# Mutating a nanobody against a Mut7-C RNase domain protein

An aspartate in a loop of the target, a Mut7-C RNase domain-containing protein from Pseudomonadota, offers its negative charge to a lysine of the starting nanobody. The designs below vary the interface around this pair. All structures, and all judgments of whether a mutation strengthens, weakens or maintains binding, come from computation rather than measurement.

Target sequence: MAPMPATTQMPLLFCDAMLASLARWLRAAGYDTSLAPASATDRAVLDTCRAQSRIVLTRDRHLAAHAGVCVHARLLAADRLDAQAVELTAALGIDWTRAPFSRCLLDNTPLHEATEQERQRVPPRARGLPGPFRACPLCGRLYWPGSHVRRMQSRLQQWHALARSTSPPG

Starting nanobody: QLQLVESGGGLVQAGGSMRLSCAASRNILSYALGWHRQAPGKQRELVAKIFFLSAGYADSVKGRFTISRDNTKNTVYLQMNSLKVEDTAVYYCAAARTSTGKLYWGQGTQVTVSS

Co-folded model of the target and the binder:
Amino acid sequence: MAPMPATTQMPLLFCDAMLASLARWLRAAGYDTSLAPASATDRAVLDTCRAQSRIVLTRDRHLAAHAGVCVHARLLAADRLDAQAVELTAALGIDWTRAPFSRCLLDNTPLHEATEQERQRVPPRARGLPGPFRACPLCGRLYWPGSHVRRMQSRLQQWHALARSTSPPG
Amino acid sequence: QLQLVESGGGLVQAGGSMRLSCAASRNILSYALGWHRQAPGKQRELVAKIFFLSAGYADSVKGRFTISRDNTKNTVYLQMNSLKVEDTAVYYCAAARTSTGKLYWGQGTQVTVSS
């Protein structure tokens, strides 16, 4: 298995198809995270991850074994999302509170501050919220601190706290 | 700077097919890519997007349109099948750099679907 990259502050990540939920949460925490469709071949995945220096996250032992020396791979031991969050902090230094809602959950594009025109697509009842209002420049999806975003931010904070309480001291 | 140039638009009868191409002036590996369209009197809307190996589609085109990319030719494609009159629009290629979110647009190509 290839050695882990020396720089872990902002790793580039890849999730196989079985980890779609984890990929969405990694994006919610601000990490550049690719996700393969179930139909993608191991070769296509590994070639692209090598070209972009992405760390492959998988629970599939065959994909991890195929990574070999040319692609960094993490075979996840945990099968539940909360445990995977703690595992990733321990293994890769993932900070679930680093940059919440700085990336589009759908296509991984960094978000920008919503323009005045984009803010007009926010429901009228939500336009008075303190913000931030952000938009994906590629797909136009809007993000603001409504109940859904607040629930996700609370979950990220819970994972951050849980990872700190279970991590060995430095 | 990334430049995007669309081609392949034109007139087609309802039920027909058409393929749009978008040539990029440099390597597209580090970009999320998409096709948008703007019909007369309507706002521009996302049609399809592709990042890495994963594609997504607007509900109105799901099952009829396919986005793909050829990284060796720095080209993005939109295959449009079973075209409807409501697909008539100017279609724009878009690319967003994954590290910064900076967005680039092509000039657009007209697609007209006649009944």

Numbering is sequential along each chain, with no antibody scheme. The charged pair is target Asp107 and binder Lys49. Each design is compared with the baseline, the best design so far, which is initially the starting nanobody.

## Design 1

Q: What happens when binder Thr100, in CDR3, is mutated to Met?

A: The mutation is predicted to destabilize the complex severely. Thr100 only grazes target Pro110, and with Met the binder cannot be placed reliably. So light a contact does not explain so large a loss.

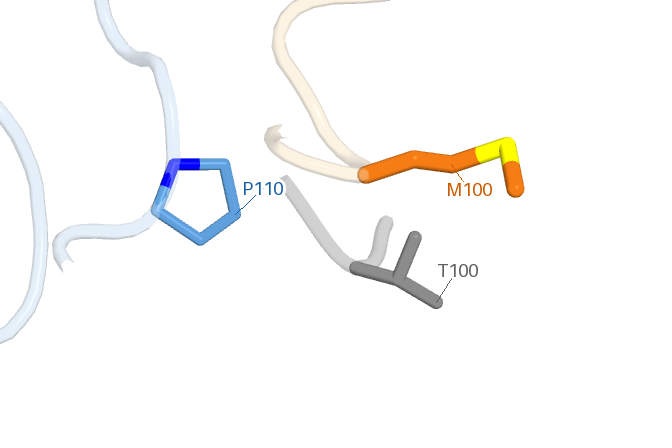
Thr100 to Met beside target Pro110, with the old side chain gray, the new one orange and the target blue. The close-ups each come from a single predicted structure, whose polar contacts are dashed; the text follows the consensus of the predictions, so the two can differ.

## Design 2

Q: How does binder Phe52 to Tyr, in CDR2, fare?

A: It is computed to be highly unfavorable. Phe52 rests against target Phe14, Ser34 and Thr48, whereas the variant has no dependable binding geometry. Tyr adds only a hydroxyl, which may be costly to bury in this partly nonpolar patch.

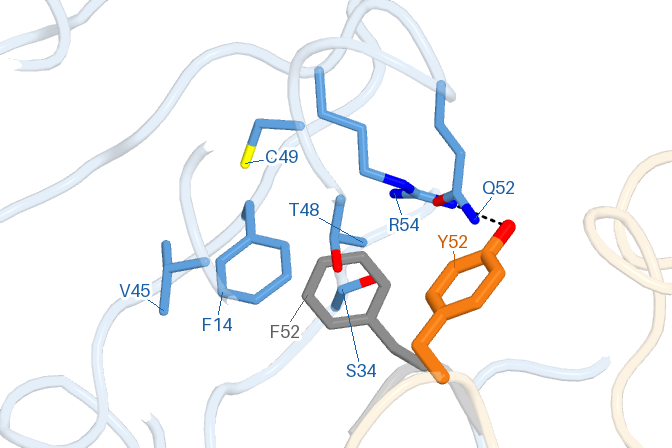
Phe52 to Tyr among target residues including Phe14, Ser34 and Thr48.

## Design 3

Q: What does binder Gly101 to Trp do in CDR3?

A: It underperforms badly in silico. Gly101 brushes target Thr109, Pro110 and Pro137, and the variant's position is uncertain. The bulky indole may lack room, or the binder loop may need glycine's flexibility.

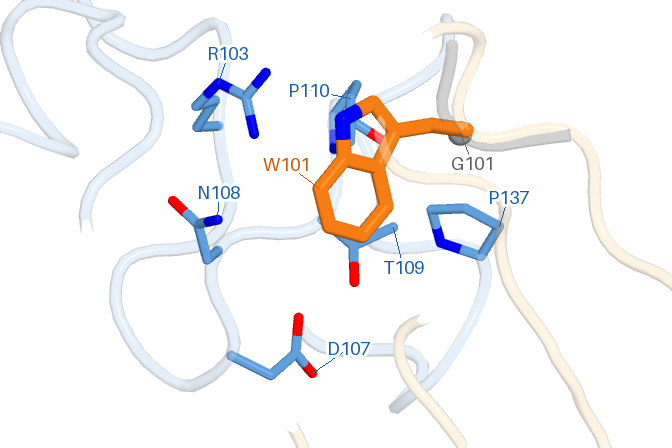
Gly101 to Trp, laid onto the baseline pose, near target Thr109, Pro110 and Pro137.

## Design 4

Q: What follows from pairing Leu53 to Trp with Ser54 to Met in the binder's CDR2?

A: The pair is expected to reduce affinity sharply. In the baseline, Leu53 lies against target Pro37 and Ser54 hydrogen-bonds to the backbone of target Leu35. No convincing arrangement emerges with the larger side chains, and neither mutation can be blamed alone.

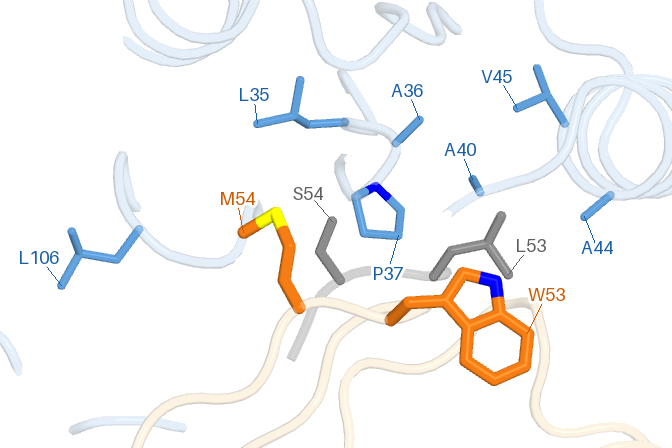
Leu53 to Trp and Ser54 to Met near target Leu35, Pro37 and Ala44.

## Design 5

Q: And binder Leu53 to Ile, by itself?

A: This is predicted to impair binding greatly, and the packing against target Pro37 gives way to an unresolved interface. Ile matches Leu in size but branches nearer the backbone, which suggests that shape matters here.

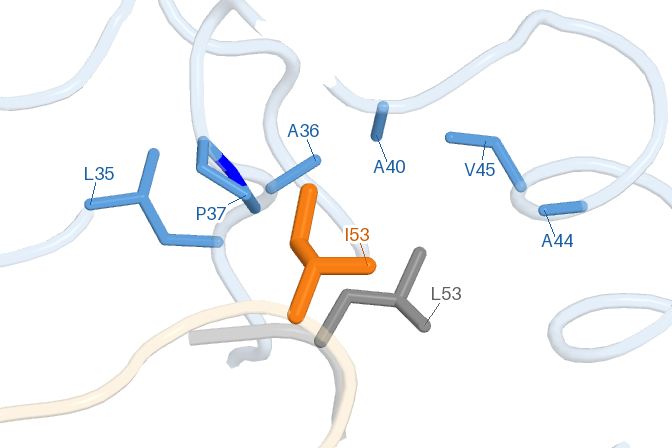
Leu53 to Ile, laid onto the baseline pose, near target Pro37, Ala44 and Val45.

## Design 6

Q: How do binder Leu53 to Ala and Ser54 to Phe perform together?

A: They underperform by a wide margin in silico, yielding no trustworthy complex. Ala shortens the side chain that meets target Pro37, while Phe lacks the hydroxyl that bonds to target Leu35. Either change could contribute.

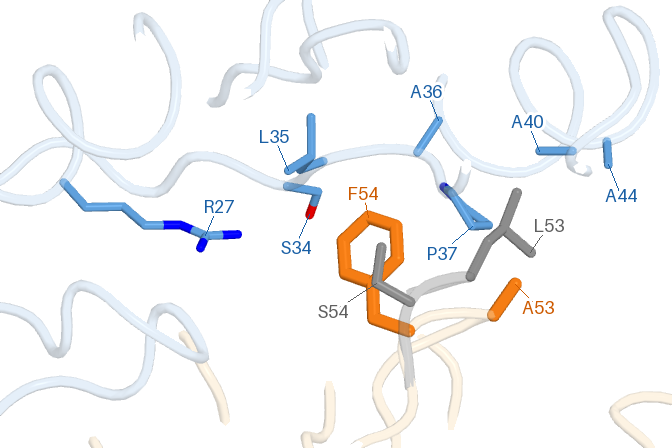
Leu53 to Ala and Ser54 to Phe near target Arg27, Leu35 and Pro37.

## Design 7

Q: What is the effect of binder Ala94 to Thr, at the start of CDR3?

A: The change is computed to be unfavorable. Ala94 scarcely reaches target Leu138, and the variant cannot be positioned with confidence. The contacts offer no clear cause.

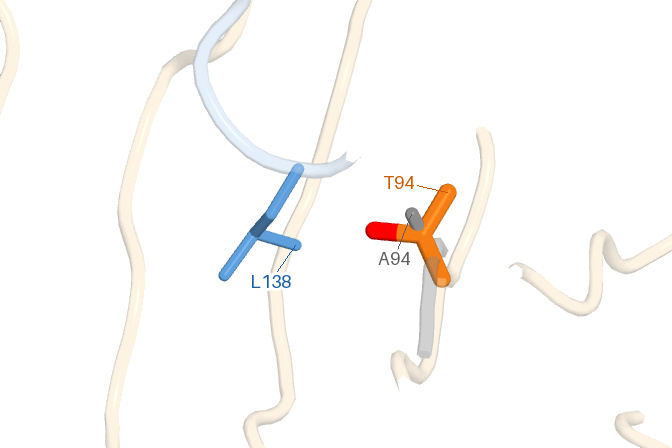
Ala94 to Thr beside target Leu138.

## Design 8

Q: What if binder Leu29, in CDR1, is mutated to Asp?

A: Asp is expected to reduce affinity. The backbone of Leu29 hydrogen-bonds to Gln52 in a target helix, while the variant's contacts are uncertain. Asp has the same backbone atoms, so the leucine side chain probably matters as well.

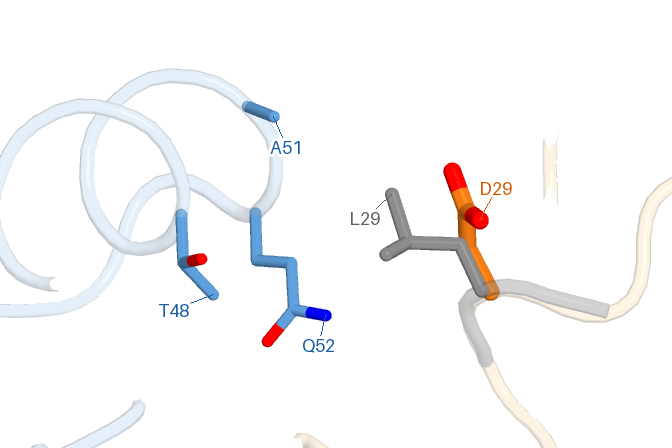
Leu29 to Asp near target Thr48, Ala51 and Gln52.

## Design 9

Q: How does the complex respond to binder Phe51 to Tyr, in CDR2?

A: Tyr is predicted to destabilize it markedly. Phe51 sits against target Ser34 and Asn108, but the variant has no reliable placement. Perhaps the hydroxyl makes the rigid ring too long for this space.

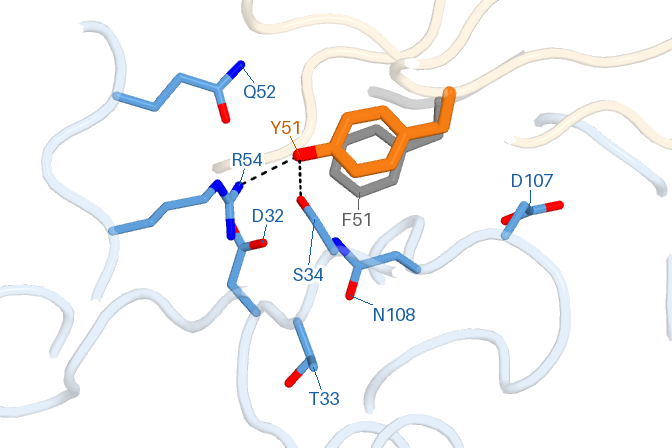
Phe51 to Tyr near target Ser34, Asp107 and Asn108.

## Design 10

Q: What about binder Leu29 to Thr?

A: It is computed to be strongly unfavorable, and the backbone bond to target Gln52 can no longer be confirmed. Thr and Asp are both shorter and more polar than Leu, hinting that this position prefers a larger nonpolar group.

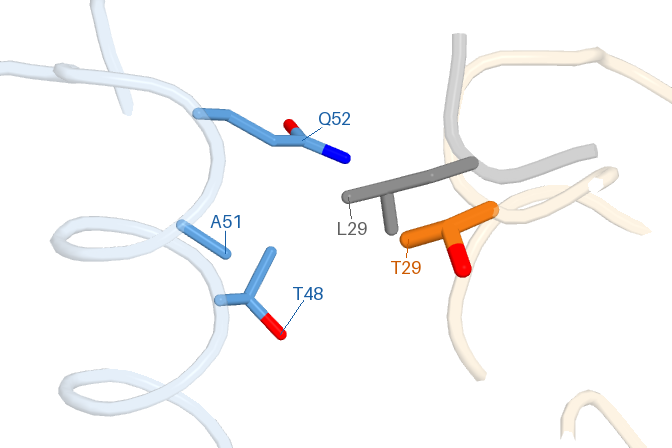
Leu29 to Thr near target Thr48, Ala51 and Gln52.

## Design 11

Q: What comes of combining binder Ser30 to His, in CDR1, with Phe52 to Met?

A: The combination is predicted to improve binding and becomes the baseline. Ser30 hardly meets target Gln52, whereas His30 packs against it. Met52 retains the ring's contacts with target Phe14, Ser34 and Thr48 and also reaches target Gln52 and Arg54. Nearby, binder Leu29 gains contact with target Ala51, and binder Leu53 with target Phe14.

Flexible Met may follow this surface more closely than a flat ring does, but the two mutations' contributions cannot be separated.

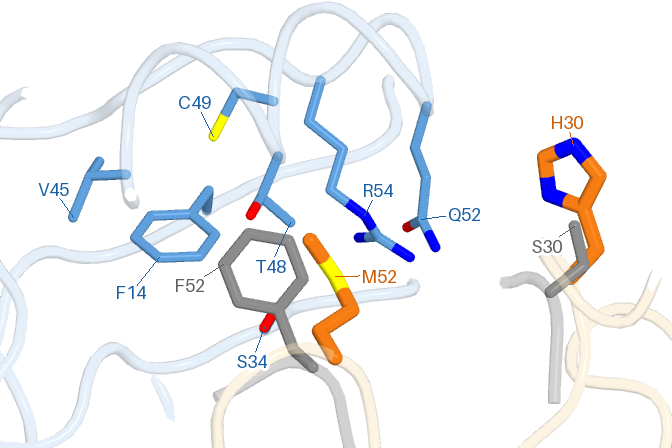
Ser30 to His and Phe52 to Met near target Phe14, Thr48, Gln52 and Arg54.

## Design 12

Q: How does binder Thr98 to Ile, in CDR3, compare with this baseline?

A: It underperforms in silico. Ile98 keeps the backbone hydrogen bond to target Arg103 and adds packing against target Asn108. The contacts do not account for the decline, although setting a nonpolar group beside a polar loop may carry a cost.

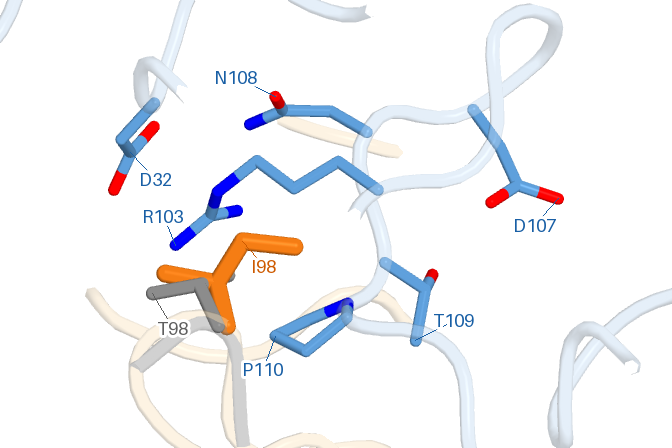
Thr98 to Ile near target Arg103 and Asn108.

## Design 13

Q: What does binder Leu53 to Val do?

A: It is expected to reduce affinity substantially. Leu53 now nestles among target Phe14, Pro37, Ala44 and Val45, and the Val variant has no well-defined pose. Like Ile, Val branches close to the backbone, which may fit this hydrophobic patch poorly.

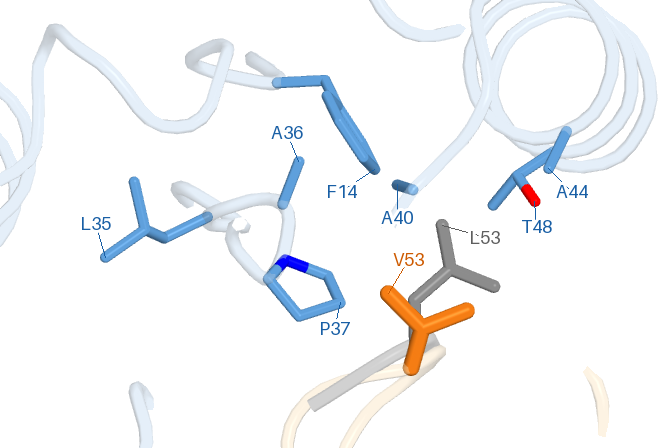
Leu53 to Val near target Phe14, Pro37 and Ala44.

## Design 14

Q: What is the outcome of binder Ser54 to Glu?

A: Glu is predicted to stabilize the complex greatly and is carried forward. The serine's hydrogen bond to the backbone of target Leu35 is replaced by packing against that residue and a salt bridge with target Arg27. Glu has both the reach and the charge for this pairing, which plausibly outweighs binder Met52 losing contact with target Phe14 and Arg54.

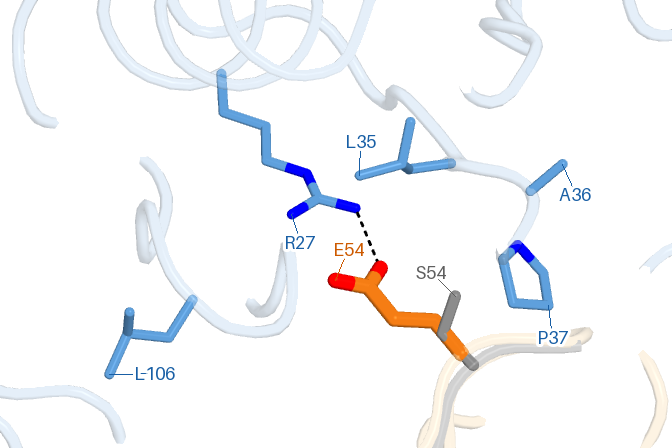
Ser54 to Glu near target Arg27 and Leu35.

## Design 15

Q: Where does binder Phe51 to Gln lead?

A: It outperforms the baseline in silico and is retained. The ring's contacts with target Ser34 and Asn108 go, and Gln51 instead lies against target Asp107 and hydrogen-bonds to its backbone. Binder Met52 parts from target Ser34, and binder Leu103 from target Leu138. A flexible amide seems to suit this polar loop better than either Phe or Tyr.

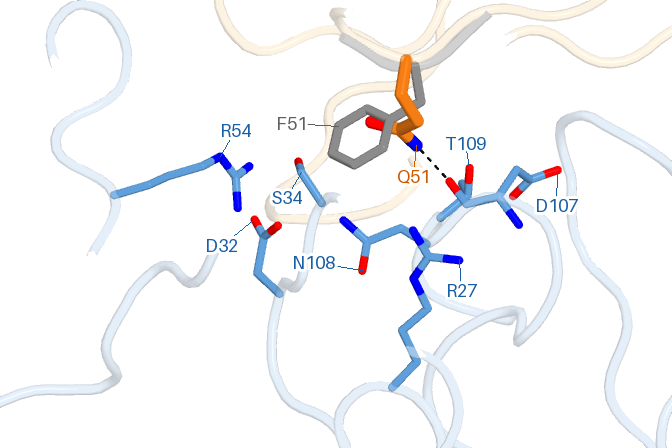
Phe51 to Gln near target Ser34, Asp107 and Asn108.

## Design 16

Q: What happens with binder Leu53 to Gly?

A: Removing the side chain is predicted to impair binding. Gly53 merely skims target Leu35 and Pro37, vacating the hydrophobic patch. Binder Leu29 loses its packing against target Ala51 and Gln52, as does binder Met52 against target Thr48.

In exchange, binder Lys49 meets target Leu106, and binder Gln51 hydrogen-bonds to target Arg27 and Ser34. These gains apparently fail to offset the looser fit along the helix.

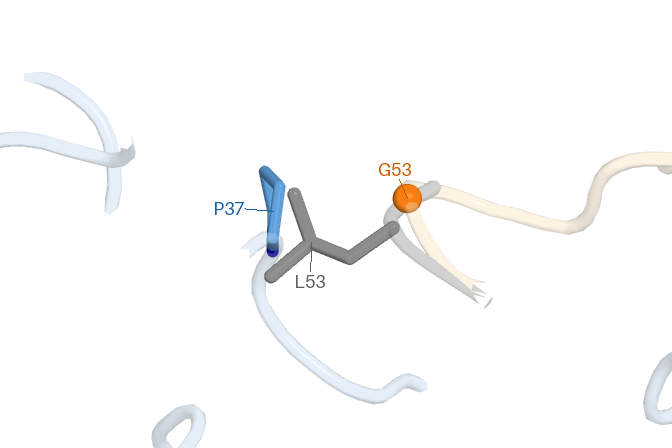
Leu53 to Gly beside target Pro37, with the old binder laid onto the new pose.

## Design 17

Q: How does binder Ala96 to Ile, in CDR3, turn out?

A: The mutation is computed to be unfavorable. Ala96 lightly touches target Thr109 and Leu138, while Ile96 presses against both and against target Pro137. Binder Lys49 gains contact with target Leu138, but binder Gln51 stops packing against target Asp107. The added bulk may disturb a more useful contact than those it creates.

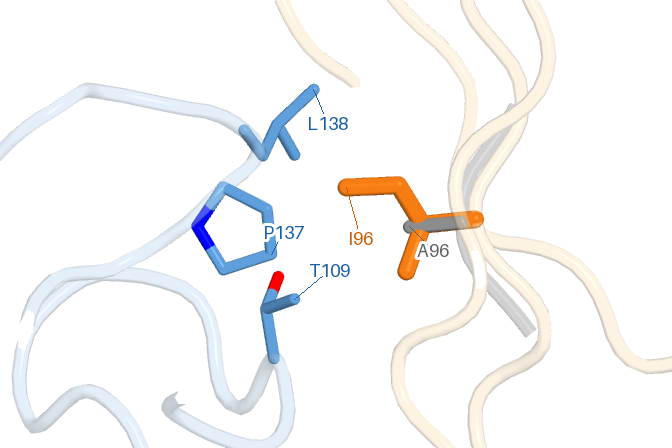
Ala96 to Ile near target Thr109, Pro137 and Leu138.

## The resulting nanobody

Design 15 is the best overall and far outperforms the start in silico. It carries Ser30 to His, Phe51 to Gln, Phe52 to Met and Ser54 to Glu.

Final sequence: QLQLVESGGGLVQAGGSMRLSCAASRNILHYALGWHRQAPGKQRELVAKIQMLEAGYADSVKGRFTISRDNTKNTVYLQMNSLKVEDTAVYYCAAARTSTGKLYWGQGTQVTVSS

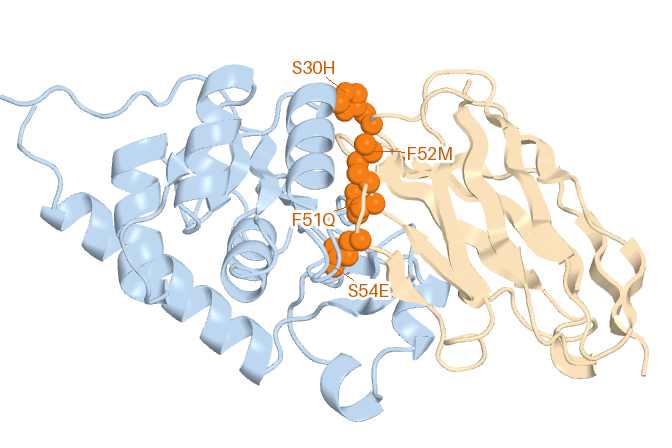
The final complex, with the target pale blue, the binder pale orange and the side chains that differ from the start as orange spheres.

## What this target wants from a binder

The predictions favor a CDR2 that matches both the polar and the nonpolar parts of the site. On the polar side, binder Lys49 and Glu54 form salt bridges with target Asp107 and Arg27, respectively, and the amide of binder Gln51 bonds to the Asp107 backbone. On the nonpolar side, binder Leu53 fits against target Phe14, Pro37, Ala44 and Val45. Binder Leu29, His30 and Met52 cover the target helix around Thr48, Ala51 and Gln52, with His and Met supported only as a pair.

Further along, the backbone of binder Thr98 bonds to target Arg103, and binder Leu103 rests on target Pro137. In the binder's framework, His36 bonds to the backbone of target Leu138 and Leu46 meets target Cys139. Binder positions 36, 46, 49 and 103 are never varied, so their roles are inferred from contacts alone.

The predictions disfavor Ile, Val or Gly at binder position 53, Tyr at 51 or 52, and short polar residues at 29. They also disfavor the larger side chains tried at CDR3 positions 94, 96, 98, 100 and 101, even where these add contact with the target.